Mutating a nanobody against TusB

The target is the sulfurtransferase complex subunit TusB.

Target sequence: MLHTISTANQSIVDTQLISQQDAVLFWQNGVIIALQDNPLLNEIIKKTAHCYIIDNDIQARGLQPFIDPRVKIINMQQAVELTAINYPQMNWQ

Starting nanobody, numbered sequentially along the chain: QVQLQESGGGLVQAGGSLRLSCAASGRSVTVFPMGWFRQAPGKEREFVAAIERFSDDTKYVDSVKGRFTISRDNSKNTVYLEMNSLKPEDTAVYYCGALAGFPEEVDRPEDYNYWGQGTQVTVSS

Co-folded model of the target and the binder:
């Protein structure tokens, strides 16, 4: 399952719904969660190693040096392709 | 969803070289871990090499390390297996696979979702 997180509001993400065979994509305002030392990110990483973030949204916010290195930076085309092959999806927004 | 077509197999003498190609259509090869597997007569399909999605990180079975190189050309949507110092025990049908899910490891053929038809490699002594 692919989880997308587009909000900075950490209270809406239920990490109990994330399993080891899932992936998580941070985009839009959700990129704030993928910053180093974020407690929600630390919970998500314990659930799955498959964490991705969209480069455009990091660059727009000036955040690239602060993104946790365990999160893989991808471009928008790669994100579109990833969402196209993974079904079903859970959108946290 | 992705269609895979292997090519480049053939007959080669021991010590020789071959380059296998896996041309993909329908989806980009970068979105999948891509793997090469081989099957000799009467044996199960075994892992040879893989390249991770969105990166150049690779994995090899020990028996081919230093002799085989997996690579990906995103502009041609093609994965390659460069095989050098070939041995008779490398004789097999070689298959290209694409992995859509998120397993912990990329070396298990049962986790791969898409396969090509295979290409025969025969190494004579």
């Amino acid at each position: 399952m692919l989880h997308t997180i587009s909000t900075a509001n950490q209270s809406i993400v239920d990490t109990q719904l994330i399993s080891q065979q899932d992936a998580v994509l941070f985009w839009q305002n959700g990129v704030i969660i993928a910053l180093q030392d974020n407690p929600l990110l630390n919970e998500i990483i314990k659930k799955t190693a498959h964490c991705y973030i969209i480069d455009n949204d990091i660059q727009a916010r000036g955040l690239q040096p602060f993104i946790d290195p365990r999160v893989k930076i991808i471009n928008m085309q790669q994100a579109v392709e990833l969402t196209a092959i993974n079904y079903p999806q859970m959108n946290w927004q | 969803q992705v269609q895979l077509q292997e090519s480049g197999g053939g007959l080669v003498q021991a010590g020789g070289s071959l380059r296998l190609s896996c041309a993909a259509s329908g989806r980009s090869v970068t979105v999948f871990p891509m793997g090469w597997f081989r099957q000799a007569p009467g044996k199960e399909r075994e892992f040879v090499a893989a390249i991770e999605r969105f990166s150049d990180d690779t994995k090899y079975v020990d028996s081919v390390k230093g002799r085989f190189t997996i690579s990906r050309d995103n502009s041609k949507n093609t994965v390659y297996l460069e095989m050098n110092s070939l041995k008779p025990e490398d004789t097999a049908v070689y298959y290209c696979g694409a992995l859509a899910g998120f397993p912990e490891e990329v070396d298990r053929p049962e986790d791969y979702n898409y396969w090509g038809q295979g290409t025969q490699v025969t190494v004579s002594s």

All structures and changes in binding described here are computed predictions, not measurements.

Round 1 mutates arginine 53 to tryptophan in the nanobody's CDR2, where the arginine only grazes the target's Tyr52, Lys72 and Leu82. The mutation is predicted to be very harmful, and the starting design remains the parent sequence. The variant has no reliable placement on the target, so its contacts are unknown. A rigid double ring may be hard to fit where a flexible, charged chain lay at the edge of the interface.

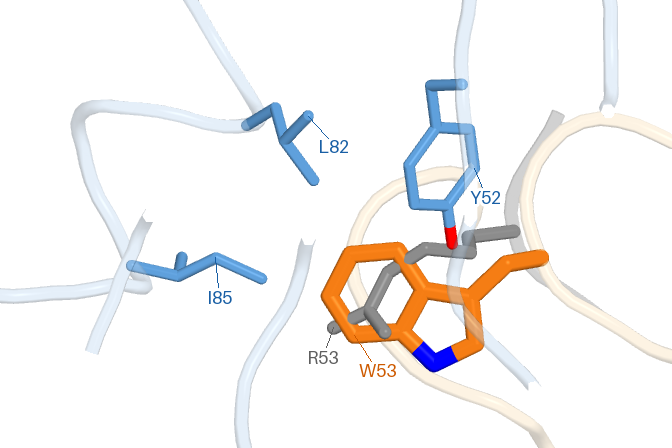
Arginine 53 to tryptophan near the target's Tyr52, Leu82 and Ile85, with the old side chain in gray, the new one in orange and target residues in blue. Each close-up shows one of several predicted models, with close polar atoms joined by dashes; some don't hold up in repeat predictions, and the text doesn't count them.

Round 2 changes proline 103 to leucine in CDR3. The proline makes only slight contact with the target's His50. The modelled interface deteriorates sharply, with no well-defined complex, and the mutation is dropped. Proline restricts the backbone, so its value here may lie in shaping the loop next to the nanobody's Phe102.

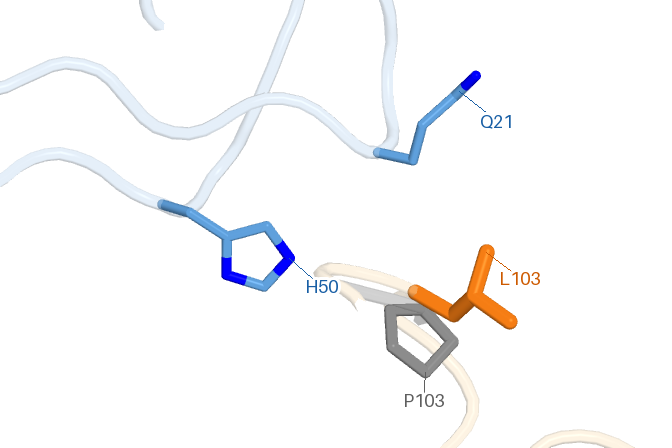
Proline 103 to leucine, with the target's Gln21 and His50.

Round 3 takes the same residue, lightly touching the target's His50, from proline 103 to alanine. This is predicted to be harmful, though less so than leucine, and the proline stays. The binding position is again uncertain. Since a small replacement also loses ground, bulk alone is an unlikely explanation, and the proline ring itself probably matters.

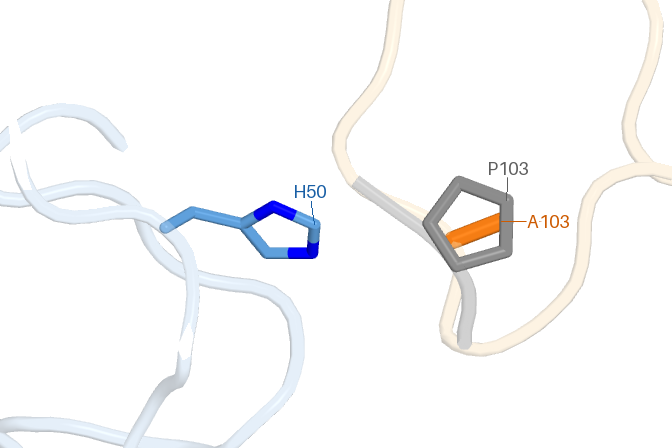
Proline 103 to alanine beside the target's His50.

In round 4 the mutation is phenylalanine 102 to tyrosine. This CDR3 residue rests against the target's Asp22, Ala23, His50, Leu82 and Asn86, and its backbone forms a hydrogen bond with His50. The change is predicted to be strongly harmful and is not kept. No dependable arrangement of the two proteins emerges. Tyrosine adds only a hydroxyl, which suggests that this partly enclosed site lacks room or a hydrogen-bond partner at the tip of the ring.

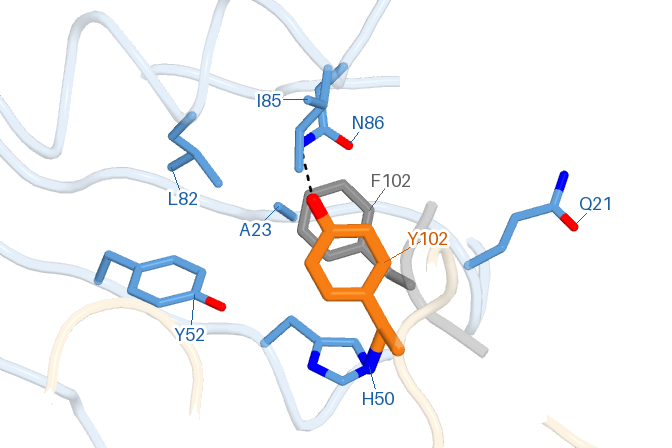
Phenylalanine 102 to tyrosine among the target's Gln21, Ala23, His50, Tyr52, Leu82, Ile85 and Asn86.

Round 5 combines phenylalanine 32 to glutamate in CDR1 with serine 55 to glutamine in CDR2. Phe32 lies against the target's Ile85, while Ser55 just reaches its Lys72. Together they make the modelled interface deteriorate badly, and both are discarded. The nanobody cannot be placed with confidence. Putting a charge against a nonpolar isoleucine is a plausible cause, but the effects of the two mutations cannot be separated.

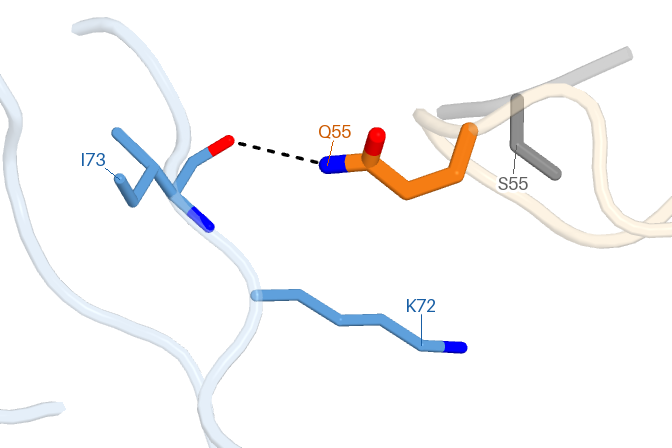
Serine 55 to glutamine, with the target's Lys72 and Ile73.

Round 6 pairs threonine 30 to proline with phenylalanine 54 to tyrosine. Thr30, in CDR1, brushes the target's Glu81, and Phe54, in CDR2, sits on a patch formed by the target's Tyr52, Ile74, Gln78 and Leu82. The pair is predicted to be very harmful, so the parent sequence is unchanged. The model finds no convincing way to bind. Proline could distort CDR1, or the new hydroxyl could be unwelcome on a mostly hydrophobic patch, or both.

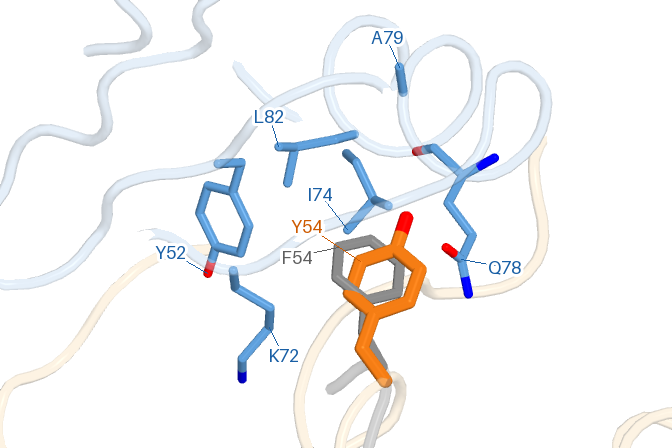
Phenylalanine 54 to tyrosine, with the variant laid onto the earlier design's pose, near the target's Tyr52, Lys72, Ile74, Gln78, Ala79 and Leu82.

Round 7 tries serine 55 to glutamate, at the position that lightly contacts the target's Lys72. The mutation is predicted to be harmless, but it brings no clear gain and is not carried forward. Glu55 lies along Lys72 and forms a salt bridge with it. Charge pairs at the rim of an interface often contribute little, since both partners are already well served by water, and that may be the case here.

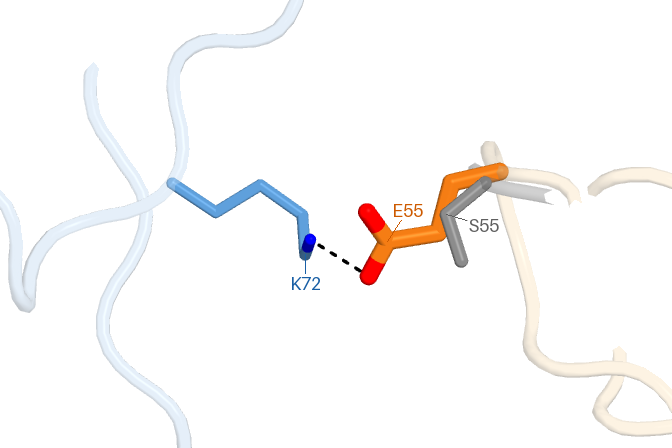
Serine 55 to glutamate beside the target's Lys72.

Round 8 mutates valine 31 to phenylalanine in CDR1. The valine nestles against Glu81 and Ile85 on a helix of the target. The modelled interface deteriorates severely, and the valine is retained. With no trustworthy structure for the variant, the reason is a guess: a compact side chain already meets the helix, and a ring may push the loop away from it.

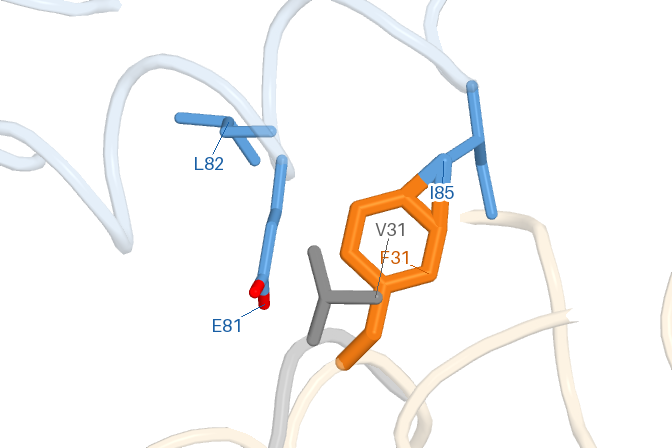
Valine 31 to phenylalanine, with the target's Glu81, Leu82 and Ile85.

Round 9 makes two mutations, phenylalanine 32 to methionine and phenylalanine 54 to asparagine. The first ring contacts the target's Ile85, and the second covers its Tyr52, Ile74, Gln78 and Leu82. The combination is predicted to do great harm and is set aside. The complex is left poorly defined. Asparagine is small and polar and would probably cover that patch poorly, although losing the ring at position 32 may contribute as well.

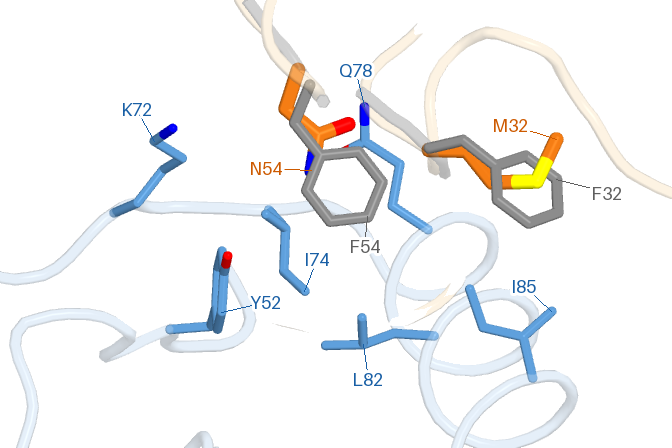
Phenylalanine 54 to asparagine and phenylalanine 32 to methionine, with the variant laid onto the earlier design's pose, near the target's Tyr52, Lys72, Ile74, Gln78, Leu82 and Ile85.

Round 10 changes arginine 27 to tyrosine in CDR1, where the arginine leans on the target's Ile85. The modelled interface improves, and this variant becomes the parent sequence. Tyr27 spreads over the target's Glu81, Ala84 and Ile85 and forms a hydrogen bond to the backbone of Ala84. Elsewhere, the backbone of the nanobody's Ser28 gains a hydrogen bond to Glu81, and its Arg53 now rests on the target's Tyr52 and makes a backbone hydrogen bond with Lys72. A flat ring probably covers this stretch of helix better than a mobile arginine, and it may help the neighboring loops settle.

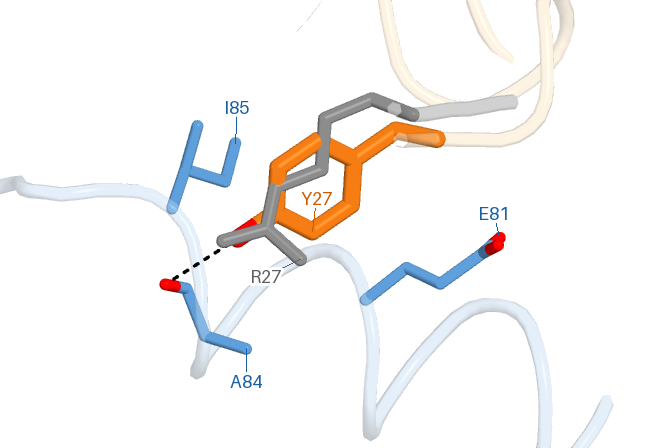
Arginine 27 to tyrosine, with the target's Glu81, Ala84 and Ile85.

Round 11 tests phenylalanine 102 to tryptophan. In the current parent sequence, Phe102 contacts the target's Asp22, Ala23, His50, Leu82 and Tyr87 and keeps its backbone hydrogen bond with His50. The mutation is predicted to be highly harmful and is not adopted. The variant's position on the target is unresolved. The larger ring may not fit with the surrounding loops arranged as they are.

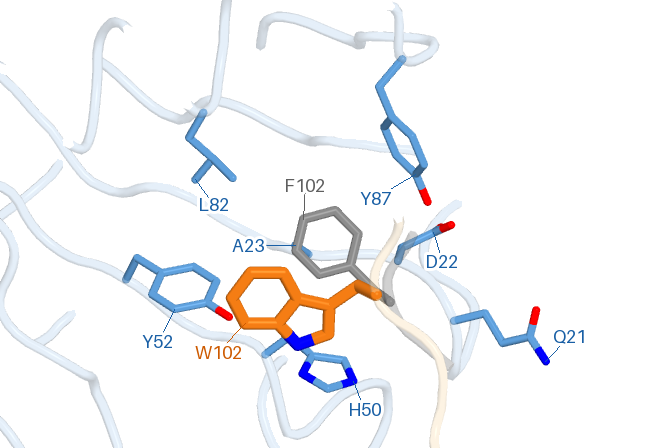
Phenylalanine 102 to tryptophan, with the variant laid onto the earlier design's pose, among the target's Gln21, Asp22, Ala23, His50, Tyr52, Leu82 and Tyr87.

Round 12 combines proline 33 to leucine with phenylalanine 102 to tryptophan. Pro33, in CDR1, has no lasting contact with the target, and Phe102 occupies the same site beside the target's Ala23, His50 and Leu82. The pair is predicted to be helpful, and both mutations enter the parent sequence. Trp102 contacts the target's Leu2, Ala23, His50, Tyr52, Leu82 and Asn86 and forms a hydrogen bond with Tyr52, while the backbone bond to His50 is gone. The nanobody's Val31 trades the target's Leu82 for Gln78, its Ala100 reaches Ile85, and its Arg53 loses its packing against Tyr52 and its bond with Lys72.

Leu33 has no steady contact with the target either, yet it is the only difference from round 11. It presumably acts within the nanobody, perhaps adjusting the loops so that the tryptophan can fit. Leucine is not tried alone, so the gain belongs to the pair.

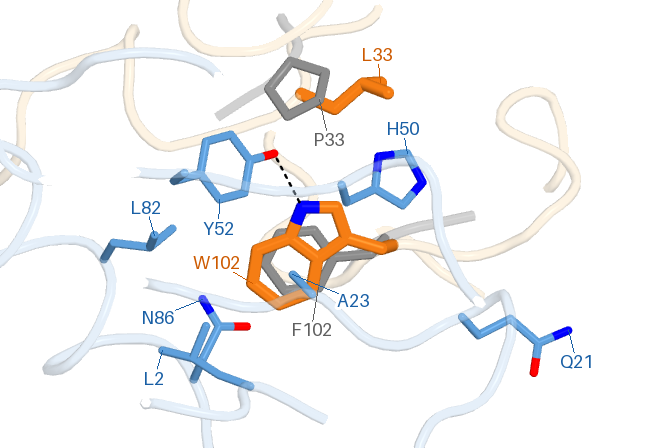
Phenylalanine 102 to tryptophan and proline 33 to leucine, with the target's Leu2, Gln21, Ala23, His50, Tyr52, Leu82 and Asn86.

Round 13 mutates glycine 101 to histidine in CDR3, where the glycine skims the target's Asn86. The modelled interface deteriorates, and glycine stays. His101 touches Asn86 no more than glycine did, while the nanobody's Val31 loses the target's Gln78 and its Ala100 loses Ile85. The added side chain seems to shift its neighbors without offering anything in return, possibly because the loop needs glycine's backbone freedom.

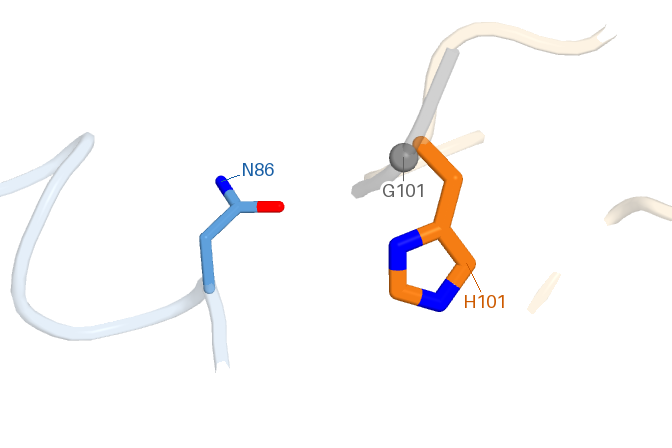
Glycine 101 to histidine beside the target's Asn86.

Round 14 changes glutamate 104 to isoleucine in CDR3. The glutamate formed a hydrogen bond with the target's Gln20 in the starting design, but now only grazes Gln20 and Gln21. This mutation is predicted to be helpful and joins the parent sequence. Ile104 sits against both glutamines, and the nanobody's Trp102 gains contact with Gln21. Glutamine has a nonpolar stem beneath its polar tip, so a branched hydrophobic residue may make better use of this loop than a charge with no firm partner.

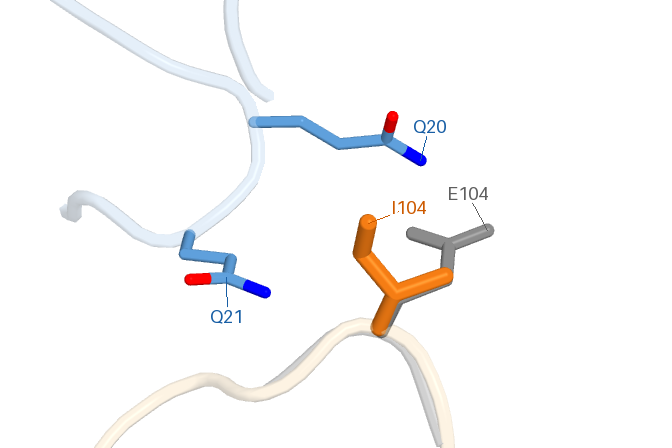
Glutamate 104 to isoleucine, with the target's Gln20 and Gln21.

Round 15 pairs tryptophan 102 to tyrosine with proline 103 to glutamine. Trp102 touches the target's Leu2, Gln21, Ala23, His50, Tyr52, Leu82 and Asn86 and is hydrogen-bonded to Tyr52, while Pro103 brushes Gln21. The modelled interface deteriorates greatly, and neither mutation is kept. No reliable complex is found. Either change could be responsible, since tyrosine at 102 and the loss of proline at 103 were each predicted to be harmful in the starting design.

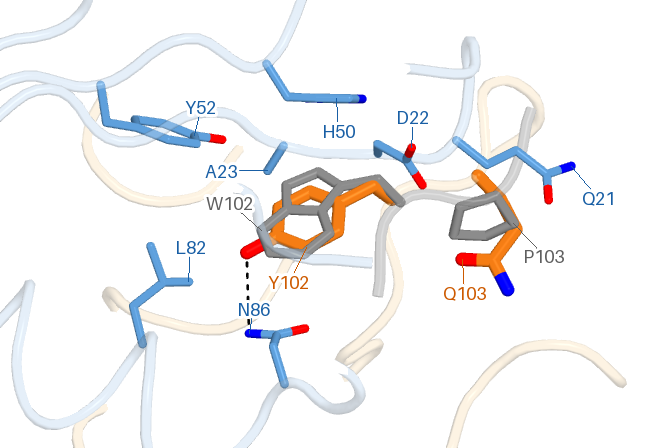
Tryptophan 102 to tyrosine and proline 103 to glutamine, with the target's Gln21, Asp22, Ala23, His50, Tyr52, Leu82 and Asn86.

Round 16 mutates tryptophan 102 to histidine, replacing the ring that spans the target's site from Leu2 and Ala23 across to Tyr52 and Leu82. Considerable harm is predicted, and tryptophan remains. The variant's docking is uncertain. Histidine retains a ring nitrogen able to form hydrogen bonds, but it is smaller and more polar, which suggests that broad nonpolar coverage is important here.

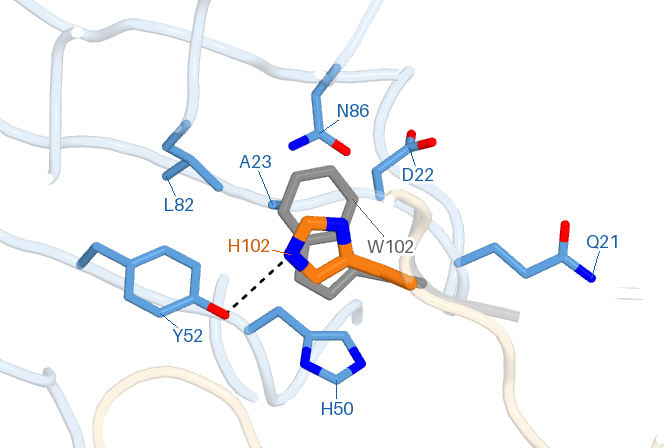
Tryptophan 102 to histidine among the target's Gln21, Asp22, Ala23, His50, Tyr52, Leu82 and Asn86.

Round 17 combines arginine 53 to methionine with phenylalanine 54 to leucine. Arg53 makes light contact with the target's Tyr52 and Leu82, and Phe54 still covers its Tyr52, Ile74, Gln78 and Leu82. The pair is predicted to be very harmful and is discarded. The model cannot settle on a placement. Leucine may be a poor substitute for a flat ring despite being hydrophobic, but replacing Arg53 alone was also damaging in round 1, so the cause remains open.

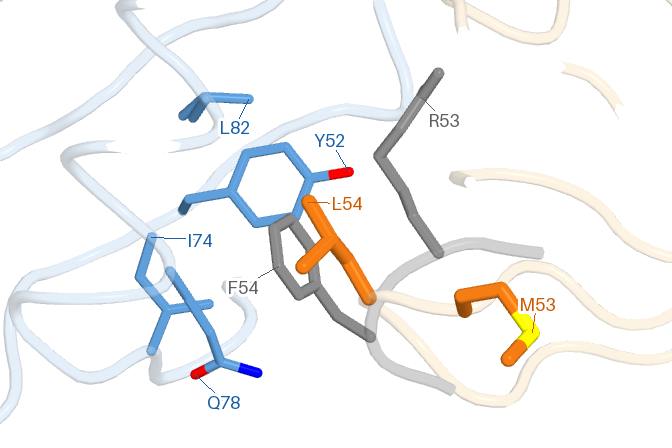
Phenylalanine 54 to leucine and arginine 53 to methionine, with the target's Tyr52, Ile74, Gln78 and Leu82.

The best design is the parent sequence from round 14, carrying arginine 27 to tyrosine, proline 33 to leucine, phenylalanine 102 to tryptophan and glutamate 104 to isoleucine. Its modelled interface is confidently placed and greatly improved over the start.

Final sequence: QVQLQESGGGLVQAGGSLRLSCAASGYSVTVFLMGWFRQAPGKEREFVAAIERFSDDTKYVDSVKGRFTISRDNSKNTVYLEMNSLKPEDTAVYYCGALAGWPIEVDRPEDYNYWGQGTQVTVSS

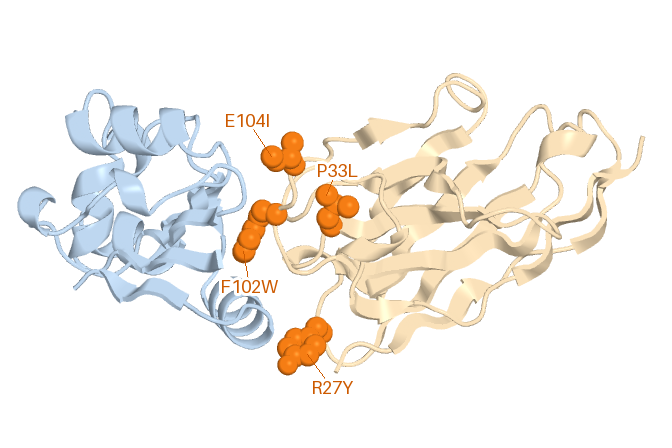
The whole final complex, with the target in pale blue, the nanobody in pale orange and the side chains that differ from the start as orange spheres.

Against TusB, the predictions favor covering the helix that runs through the target's Gln78, Glu81, Leu82 and Ile85, along with the neighboring strands. CDR1 does this with an aromatic Tyr27 against Glu81 and Ile85, a compact Val31, and Phe32 on Ile85. In the final model, hydrogen bonds run from the nanobody's Ser28 backbone to Glu81, its Thr30 to Gln78 and its Ala100 backbone to the target's Asn86. In CDR2, Phe54 covers the target's Tyr52, Ile74, Gln78 and Leu82. Every variant lacking Phe32 or Phe54 fares much worse, though each carries a second mutation.

In CDR3, the predictions favor a large, mostly nonpolar ring at 102, between the target's Ala23, His50, Tyr52 and Leu82. Tryptophan is preferred only in the company of Leu33. They also favor keeping Gly101 and Pro103 on either side, and a branched hydrophobic residue at 104 against the target's Gln20 and Gln21. They disfavor tyrosine or histidine at 102, phenylalanine at 31 and tryptophan at 53, and they give no clear reward for a salt bridge from position 55 to the target's Lys72.